# Side-chain replacements in a minibinder against a methylene-tetrahydrofolate reductase C-terminal-like domain protein

The site on the target, a methylene-tetrahydrofolate reductase C-terminal-like domain-containing protein, posed a mixed chemical problem. Helical leucines and loop prolines lay beside charged side chains, so a binder had to cover nonpolar surface while accommodating both acids and bases. All structures were modeled, and every effect on binding is a prediction, not a measurement.

Target sequence: MIVTTPKPLDEVLDLIAPYSNILIVGCDGCTTPPRGLREAKTLSQLLELGGKLRNKEFAFEVTTTTKQCDVYLTASTLKPQMSRATAVLSLACGAGVQTIAGIFPEIPVFPAQNTHFIGTEEREGGTLEQRCAACGDCLLGETGGICPVTRCTKGLLNGPCGGSKEGKCEVDDEKDCAWNLIYERLEEQGKLVLLKVYRPARDYQKSGWRITT

Starting binder, 92 residues: MKELLEMFFEMIVKLLKIIKNSDTAEDMIYMYADWFNSEILKLIKKAVKSKKDLKKAKKRLKEILDFVDEDPSEEELKKIVRKHLLKMFGIN

Modelled complex:
Amino acid sequence: MIVTTPKPLDEVLDLIAPYSNILIVGCDGCTTPPRGLREAKTLSQLLELGGKLRNKEFAFEVTTTTKQCDVYLTASTLKPQMSRATAVLSLACGAGVQTIAGIFPEIPVFPAQNTHFIGTEEREGGTLEQRCAACGDCLLGETGGICPVTRCTKGLLNGPCGGSKEGKCEVDDEKDCAWNLIYERLEEQGKLVLLKVYRPARDYQKSGWRITT
Amino acid sequence: MKELLEMFFEMIVKLLKIIKNSDTAEDMIYMYADWFNSEILKLIKKAVKSKKDLKKAKKRLKEILDFVDEDPSEEELKKIVRKHLLKMFGIN
Repeated sequence: MIVTTPKPLDEVLDLIAPYSNILIVGCDGCTTPPRGLREAKTLSQLLELGGKLRNKEFAFEVTTTTKQCDVYLTASTLKPQMSRATAVLSLACGAGVQTIAGIFPEIPVFPAQNTHFIGTEEREGGTLEQRCAACGDCLLGETGGICPVTRCTKGLLNGPCGGSKEGKCEVDDEKDCAWNLIYERLEEQGKLVLLKVYRPARDYQKSGWRITT
Repeated sequence: MKELLEMFFEMIVKLLKIIKNSDTAEDMIYMYADWFNSEILKLIKKAVKSKKDLKKAKKRLKEILDFVDEDPSEEELKKIVRKHLLKMFGIN
């Protein structure tokens, strides 16, 4: 899931203040919390109310996109709806915002959210945690499905720093030691031999910026 | 004054309807509700001339929010919001 948080309402109102006819666009993609048509409609109501406090009247239209980071799907959805809009407010992640801006270069496109990380929802705590760094060289098969890149505060690739206390990280005592978790998982799987694998320094060029398929 | 009061009534009722009836965007709604409460208090500060009256207005806003947690009907909500707003501005 792409983890996002809302921008402060006064920041959004400041961004859109020069414009009156605004298209608010949701995304039915991988964002969490969900930011589809219903969330875009709710945002339009809140912004209408906030606009009145600032003596500003907005004319909102609301829609959503199946996957806003897909240029063809987004263009197909939005081109018929752009005739009255003077600005766009997007509820997607940063990739979706950039996609709309690329399709309609003459129209300003504003983010309604801040994009944080690729993560999971911890339902018992109501907490969203980073789990993937998009490193381009996934090593989860060597570590029992526990990522040392994101879950070790020091980013160690070849075992613990030795500083854990009661299974917690010495740098951040709210975090479990990733290498304690990896050891326990590999022991449970009968795969402790994988701890002998040497992992060289990460080559972040493998993440890349362009991949041809 | 009356125009300002009617604007507050409309805004508070609409905000509380969004909070009560929304089954989505809870994080956005809670974050923005705090912003709206702050802005409403700023407007009340302009309308109220004493610190004693401001403390009473803050208490009445909290009572309205606590009443929303009791899951009132829309008609009950409008009645309570109107009653508290009239008292905040000293209008009977």

Binder helices 1 and 2 and the loop between them faced the site. Each mutant was made from, and compared with, the best design so far, called the parent.

## E63K

With E63K in place, predicted binding fell. Neither side chain at this helix 3 position made steady contact with the target, and the only change noted was new packing of binder D27 against target P33. The contacts did not explain the loss, and the starting design remained the parent.

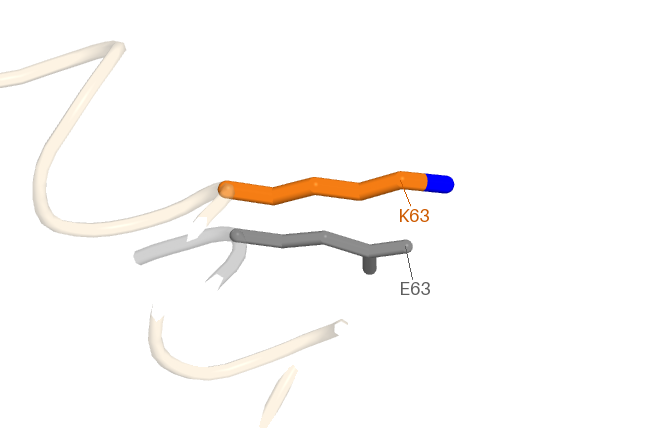
E63K, with no target residue near enough to draw; close-ups show old side chains in gray, new ones in orange and target residues in blue. Only one of the repeated predictions is pictured each time, with dashes for its possible hydrogen bonds; the text follows the consensus of the predictions, so the two can differ.

## M31L and E74L

With M31L and E74L, predicted binding improved. In helix 2, M31 had rested against target P6 and P8, whereas L31 kept only P6. Loop position 74 stayed clear of the target. Elsewhere, binder I40 gained target L53 and binder M28 lost target R35. The less flexible leucine may have suited the proline ring, but the two replacements were not tested separately. Both were carried forward.

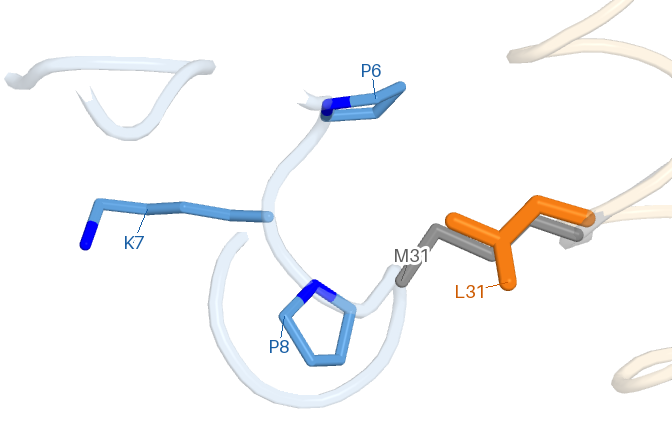
M31L beside target P6, K7 and P8.

## T24S, F36L and I40L

Compared with the parent, the mutant carrying T24S, F36L and I40L showed a loss of predicted affinity. Loop residue S24 kept the hydrogen bond to target E39 but lost threonine's packing against target R38 and E39. In helix 2, F36 had spanned target L9, L46, L49, G50 and L53, while L36 only grazed L46. L40 likewise barely reached target L53, on which I40 had packed. Thinner nonpolar coverage may have outweighed gains elsewhere, including a hydrogen bond from binder W35 to target D10. The parent was retained.

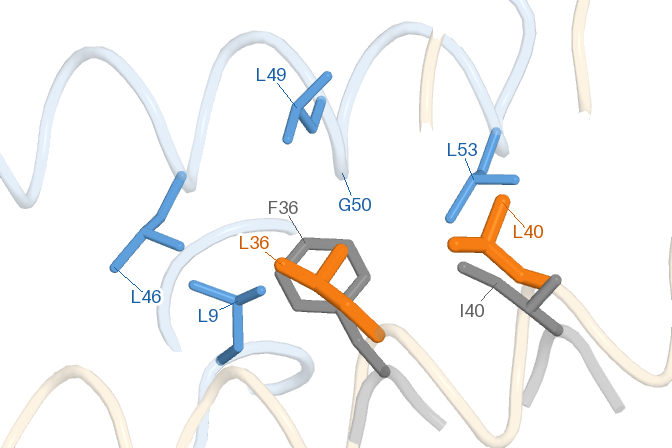
F36L and I40L with target L9, L46, L49, G50 and L53.

## L15Y, T24I and Y32K

Relative to the parent, L15Y, T24I and Y32K gave a far poorer predicted binder. No reliable complex emerged, so only the old contacts could guide interpretation. Y32 had covered target P6, P8 and L9 and hydrogen-bonded to the backbone of target K7; lysine would put a charge on that largely nonpolar patch. Isoleucine could not keep the hydroxyl bond from T24 to target E39, and tyrosine might have crowded target L49, the partner of L15. None was kept.

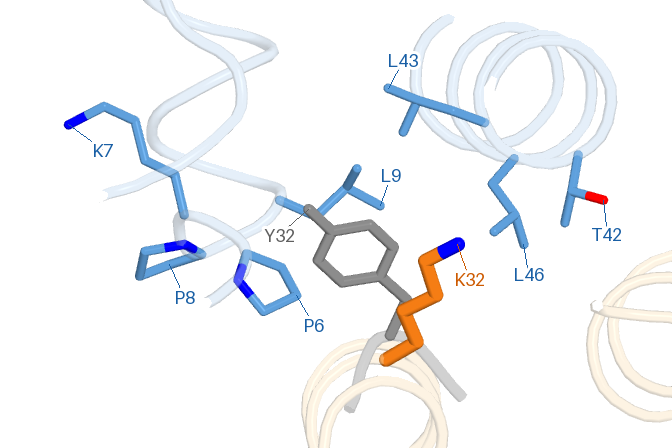
Y32K, laid onto the earlier design's pose, with target P6, K7, P8, L9, L43 and L46.

## K14N, I18R and D23E

The next mutant combined K14N, I18R and D23E. Its predicted affinity was sharply lowered, and its placement on the target was uncertain. In helix 1, K14 had packed against target L49, albeit near the like charge of target K52, and I18 against target Q45 and L46. Loop residue D23 had formed a salt bridge with target R38. Shortening position 14 and charging position 18 could each have cost nonpolar packing. The parent stood.

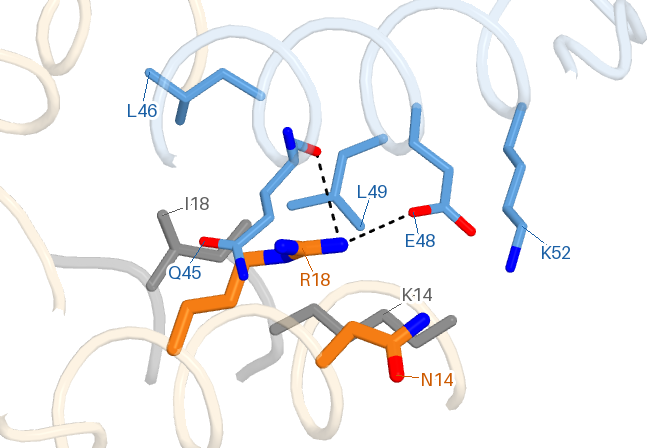
I18R and K14N near target Q45, L46, E48, L49 and K52.

## M11N and T24D

With M11N and T24D in place, predicted binding fell steeply, leaving no dependable pose. M11 in helix 1 had lain across target L49, K52 and L53, a poor setting for a short polar amide. Aspartate at position 24 would exchange a hydrogen-bond donor to target E39 for a like charge. Either could have been responsible, and both were discarded.

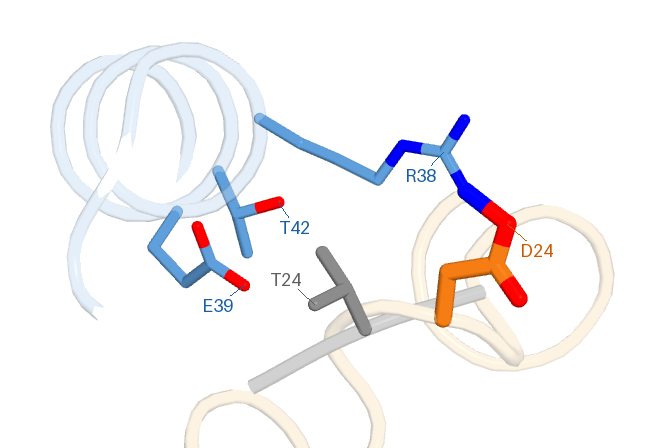
T24D with target R38, E39 and T42.

## T24D, D27M and I40T

With T24D, D27M and I40T, modeled binding weakened greatly, and the binder could not be placed reliably. D27 in helix 2 had touched target P33 and formed a salt bridge with target R35, which methionine cannot do. Threonine offered less nonpolar surface than I40 for target L53. The recurrence of T24D was consistent with repulsion by target E39 but did not establish it. The parent was unchanged.

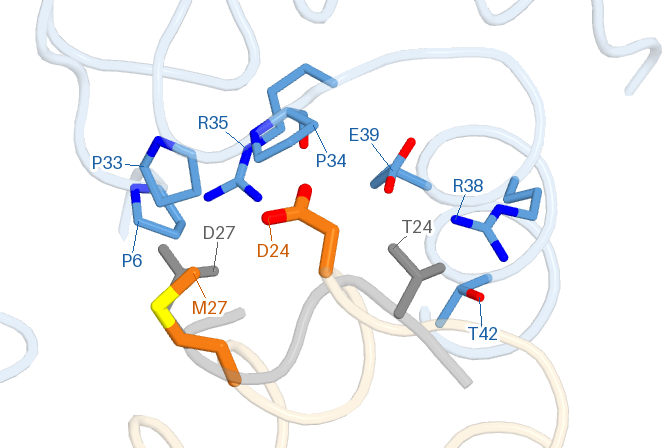
T24D and D27M, laid onto the earlier design's pose, near target P33, R35, R38 and E39.

## M11A, L15A and I18K

Compared with the parent, the mutant carrying M11A, L15A and I18K showed a large loss of predicted affinity. It had no well-defined pose. The original side chains formed a nonpolar stripe along helix 1 that covered target Q45, L46, L49, K52 and L53. The alanines and lysine probably left this surface poorly covered, and the mutant was set aside.

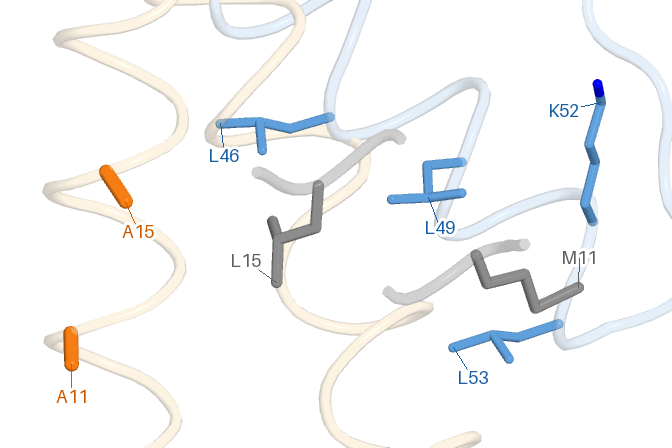
M11A and L15A, laid onto the earlier design's pose, with target L46, L49, K52 and L53.

## T24S, F36L and M88E

Relative to the parent, T24S, F36L and M88E gave a better predicted binder. S24 again kept the hydrogen bond to target E39. L36 covered less than phenylalanine had, but this time packed against target L9 and L46. Position 88 in helix 4 made no steady target contact before or after. The earlier mutant with T24S and F36L had carried I40L instead of M88E, so keeping I40, adding E88 or both could explain the reversal. This mutant became the parent.

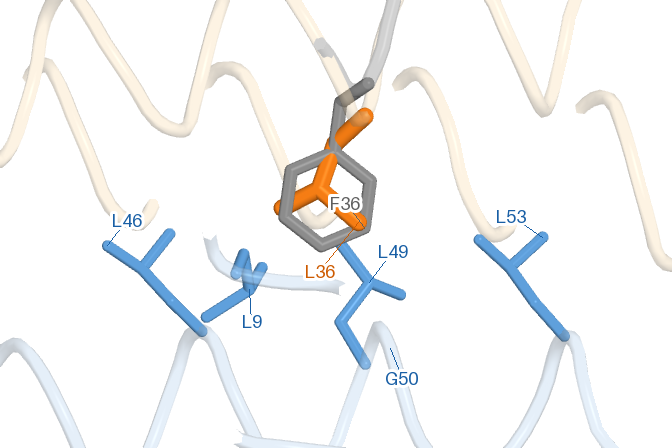
F36L with target L9, L46, L49, G50 and L53.

## M11V and L31N

M11V and L31N were then combined. Predicted affinity was greatly lowered, and the binder shifted on the target. V11 kept target L49 but lost K52 and L53, while N31 left target P6 and only brushed G126. Binder I18 also lost target L46. A shorter side chain in helix 1 and a polar one facing proline may both have loosened the fit. Neither was kept.

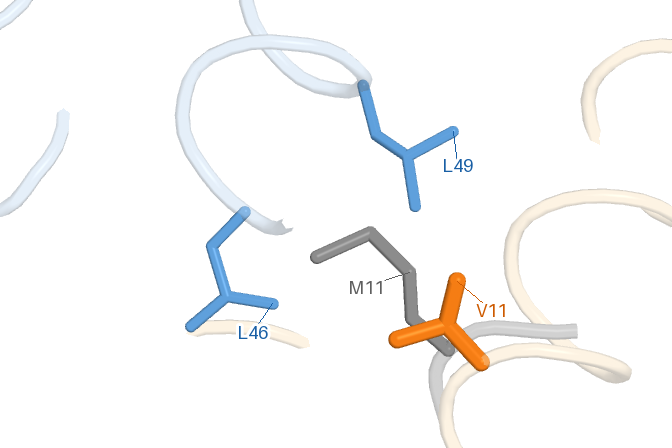
M11V near target L46 and L49, with the old binder laid onto the new pose.

## Y32N

With Y32N in place, predicted binding fell sharply. Tyrosine had packed against target P6, P8, L9, L43 and L46 while hydrogen-bonding to the target K7 backbone. Asparagine held no steady contact, the pose shifted, and binder L36 lost target L46. This single replacement showed the importance of Y32, probably because its ring filled the nonpolar space and carried a hydroxyl within reach of the backbone. Y32 was retained.

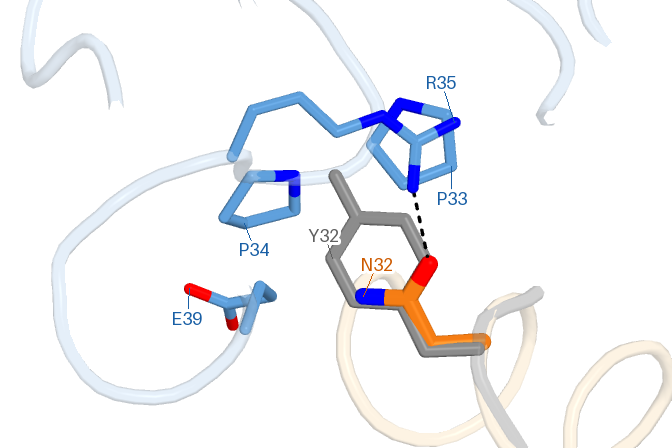
Y32N near target P33, P34, R35 and E39, with the old binder laid onto the new pose.

## L15M and I29G

With L15M and I29G, predicted binding weakened markedly. The binder adopted a different pose, in which neither new residue kept the old contact, L15 with target L49 or I29 with target T42. Glycine removes a side chain and tends to destabilize helices, making it the likelier cause, although this was not isolated. The parent stood.

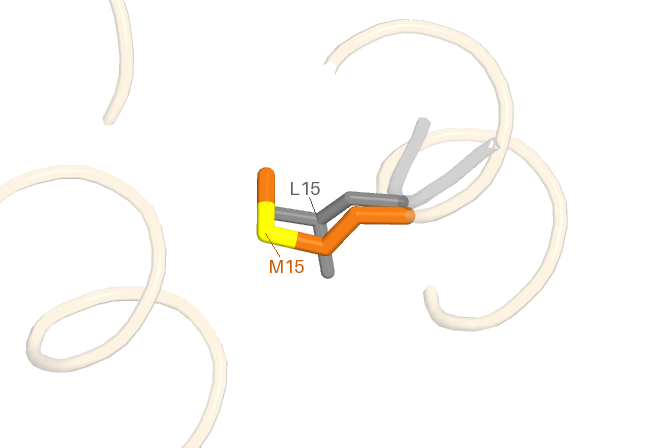
L15M, with the old binder laid onto the new pose and no target residue near enough to draw.

## E26K, D27E and M28F

Compared with the parent, the mutant carrying E26K, D27E and M28F showed a large loss of computed affinity. Position 26 remained out of contact, and E27 lost the salt bridge to target R35 despite keeping its charge. F28 kept target E39 and L43, added R35 and T42, and lost P6. The pose shifted, with binder L4, M7 and F8 making new contacts as M11 lost target K52 and L53. The rigid ring may have displaced the helix. None was carried forward.

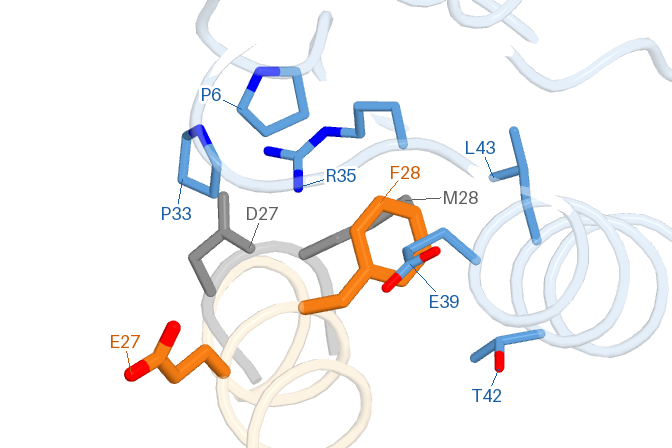
M28F and D27E with target P6, P33, R35, E39, T42 and L43.

## D23E and L43I

Relative to the parent, D23E and L43I gave a roughly equivalent predicted binder. D23 had only grazed target R38 in this parent, whereas the longer E23 packed against it and formed a salt bridge. Binder position 43 barely reached target L53 with either side chain. The bridge brought no net gain, perhaps because water competes for exposed charges. This tolerance suggested that K14N or I18R had driven the earlier loss involving D23E. The parent was retained.

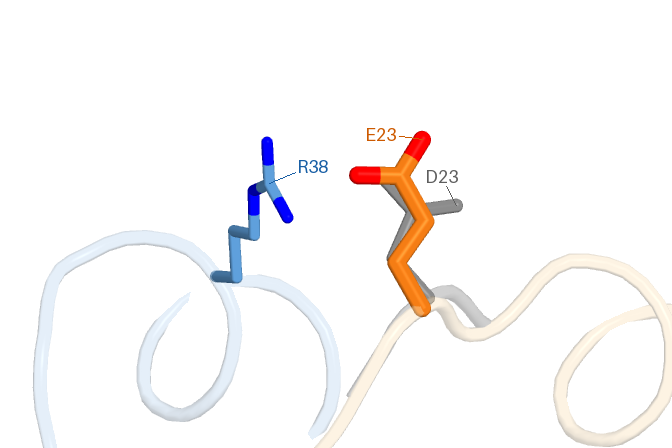
D23E beside target R38.

## L16K

L16K was introduced alone, and predicted affinity was raised. Neither side chain at this helix 1 position steadily touched the target. Binder M28 gained target T42 and binder L36 gained target L49, while binder M11 lost target K52 and L53 and binder D27 lost target P33. The effect appeared indirect, and these exchanges did not clearly explain it. L16K was carried forward.

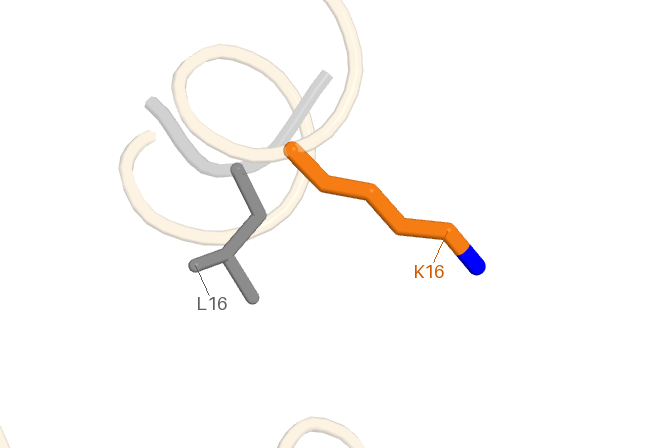
L16K, with no target residue near enough to draw.

## S24T, Y32R and W35Y

With S24T, Y32R and W35Y in place, predicted binding fell drastically, and no reliable pose remained. S24T restored a threonine that had previously hydrogen-bonded to target E39, making it an unlikely cause. Arginine would put a charge in the nonpolar space filled by Y32, and tyrosine offered a smaller ring than W35 for target L9, D10 and L13. Given the Y32N result, Y32R was the leading suspect. The parent stood.

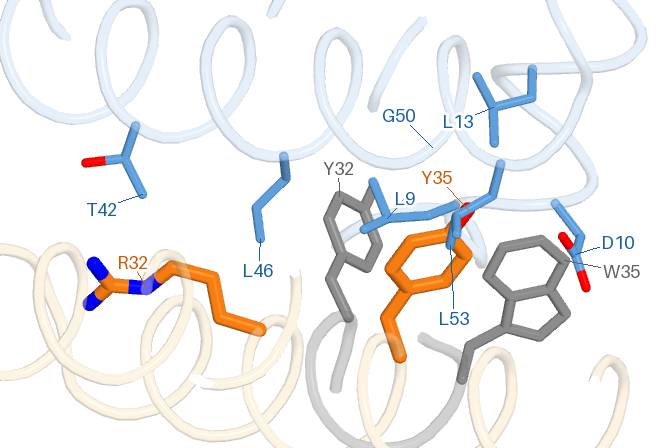
Y32R and W35Y with target L9, D10, L13, T42, L46 and L53.

## D27A and I29Q

With D27A and I29Q, predicted binding weakened severely, and the binder took a different pose. A27 lost the salt bridge to target R35 and only skimmed target E121 and G126, while Q29 lost isoleucine's packing against target T42. Both positions had been changed in other weakened mutants, but never alone, so their contributions remained unresolved. Neither was kept.

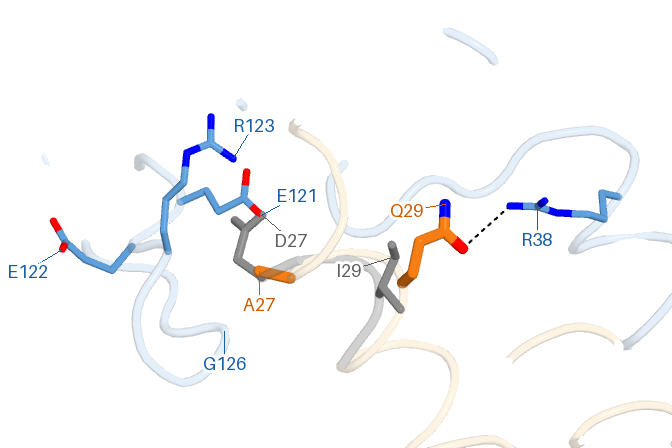
D27A and I29Q near target R38, E121, E122, R123 and G126, with the old binder laid onto the new pose.

## The best design and what the site favored

The best design was the L16K mutant, which also carried T24S, M31L, F36L, E74L and M88E. Its interface was modeled with confidence, and its predicted binding was far better than that of the starting design.

Final sequence: MKELLEMFFEMIVKLKKIIKNSDSAEDMIYLYADWLNSEILKLIKKAVKSKKDLKKAKKRLKEILDFVDEDPSLEELKKIVRKHLLKEFGIN

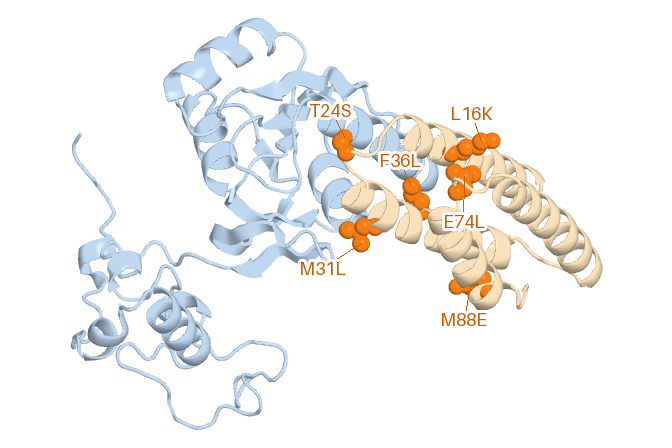
The final complex, with the target in pale blue, the binder in pale orange and side chains that differ from the start as orange spheres.

The predictions favored a nonpolar center built around binder Y32, with its ring among the target's prolines and leucines and its hydrogen bond to the target K7 backbone. The evidence for other interface positions came from combined replacements and modeled contacts. In helix 1, it favored sizeable nonpolar side chains at M11, L15 and I18, over target L49 and L46. In helix 2, it favored flexible M28 near target L43, aliphatic I29, L31 and I40 against target T42, P6 and L53 respectively, and the broad W35 ring over target L9 and L13. Position 36 accommodated leucine or phenylalanine.

At the polar edge, the models favored serine or threonine at binder position 24 for target E39, aspartate at 27 for target R35, and either acid at 23 for target R38. Away from the interface, lysine was preferred to leucine at 16 and glutamate to lysine at 63. The predictions argued against short polar or charged side chains in the nonpolar center, an acid facing target E39, glycine within helix 2, and, above all, loss of the tyrosine at position 32.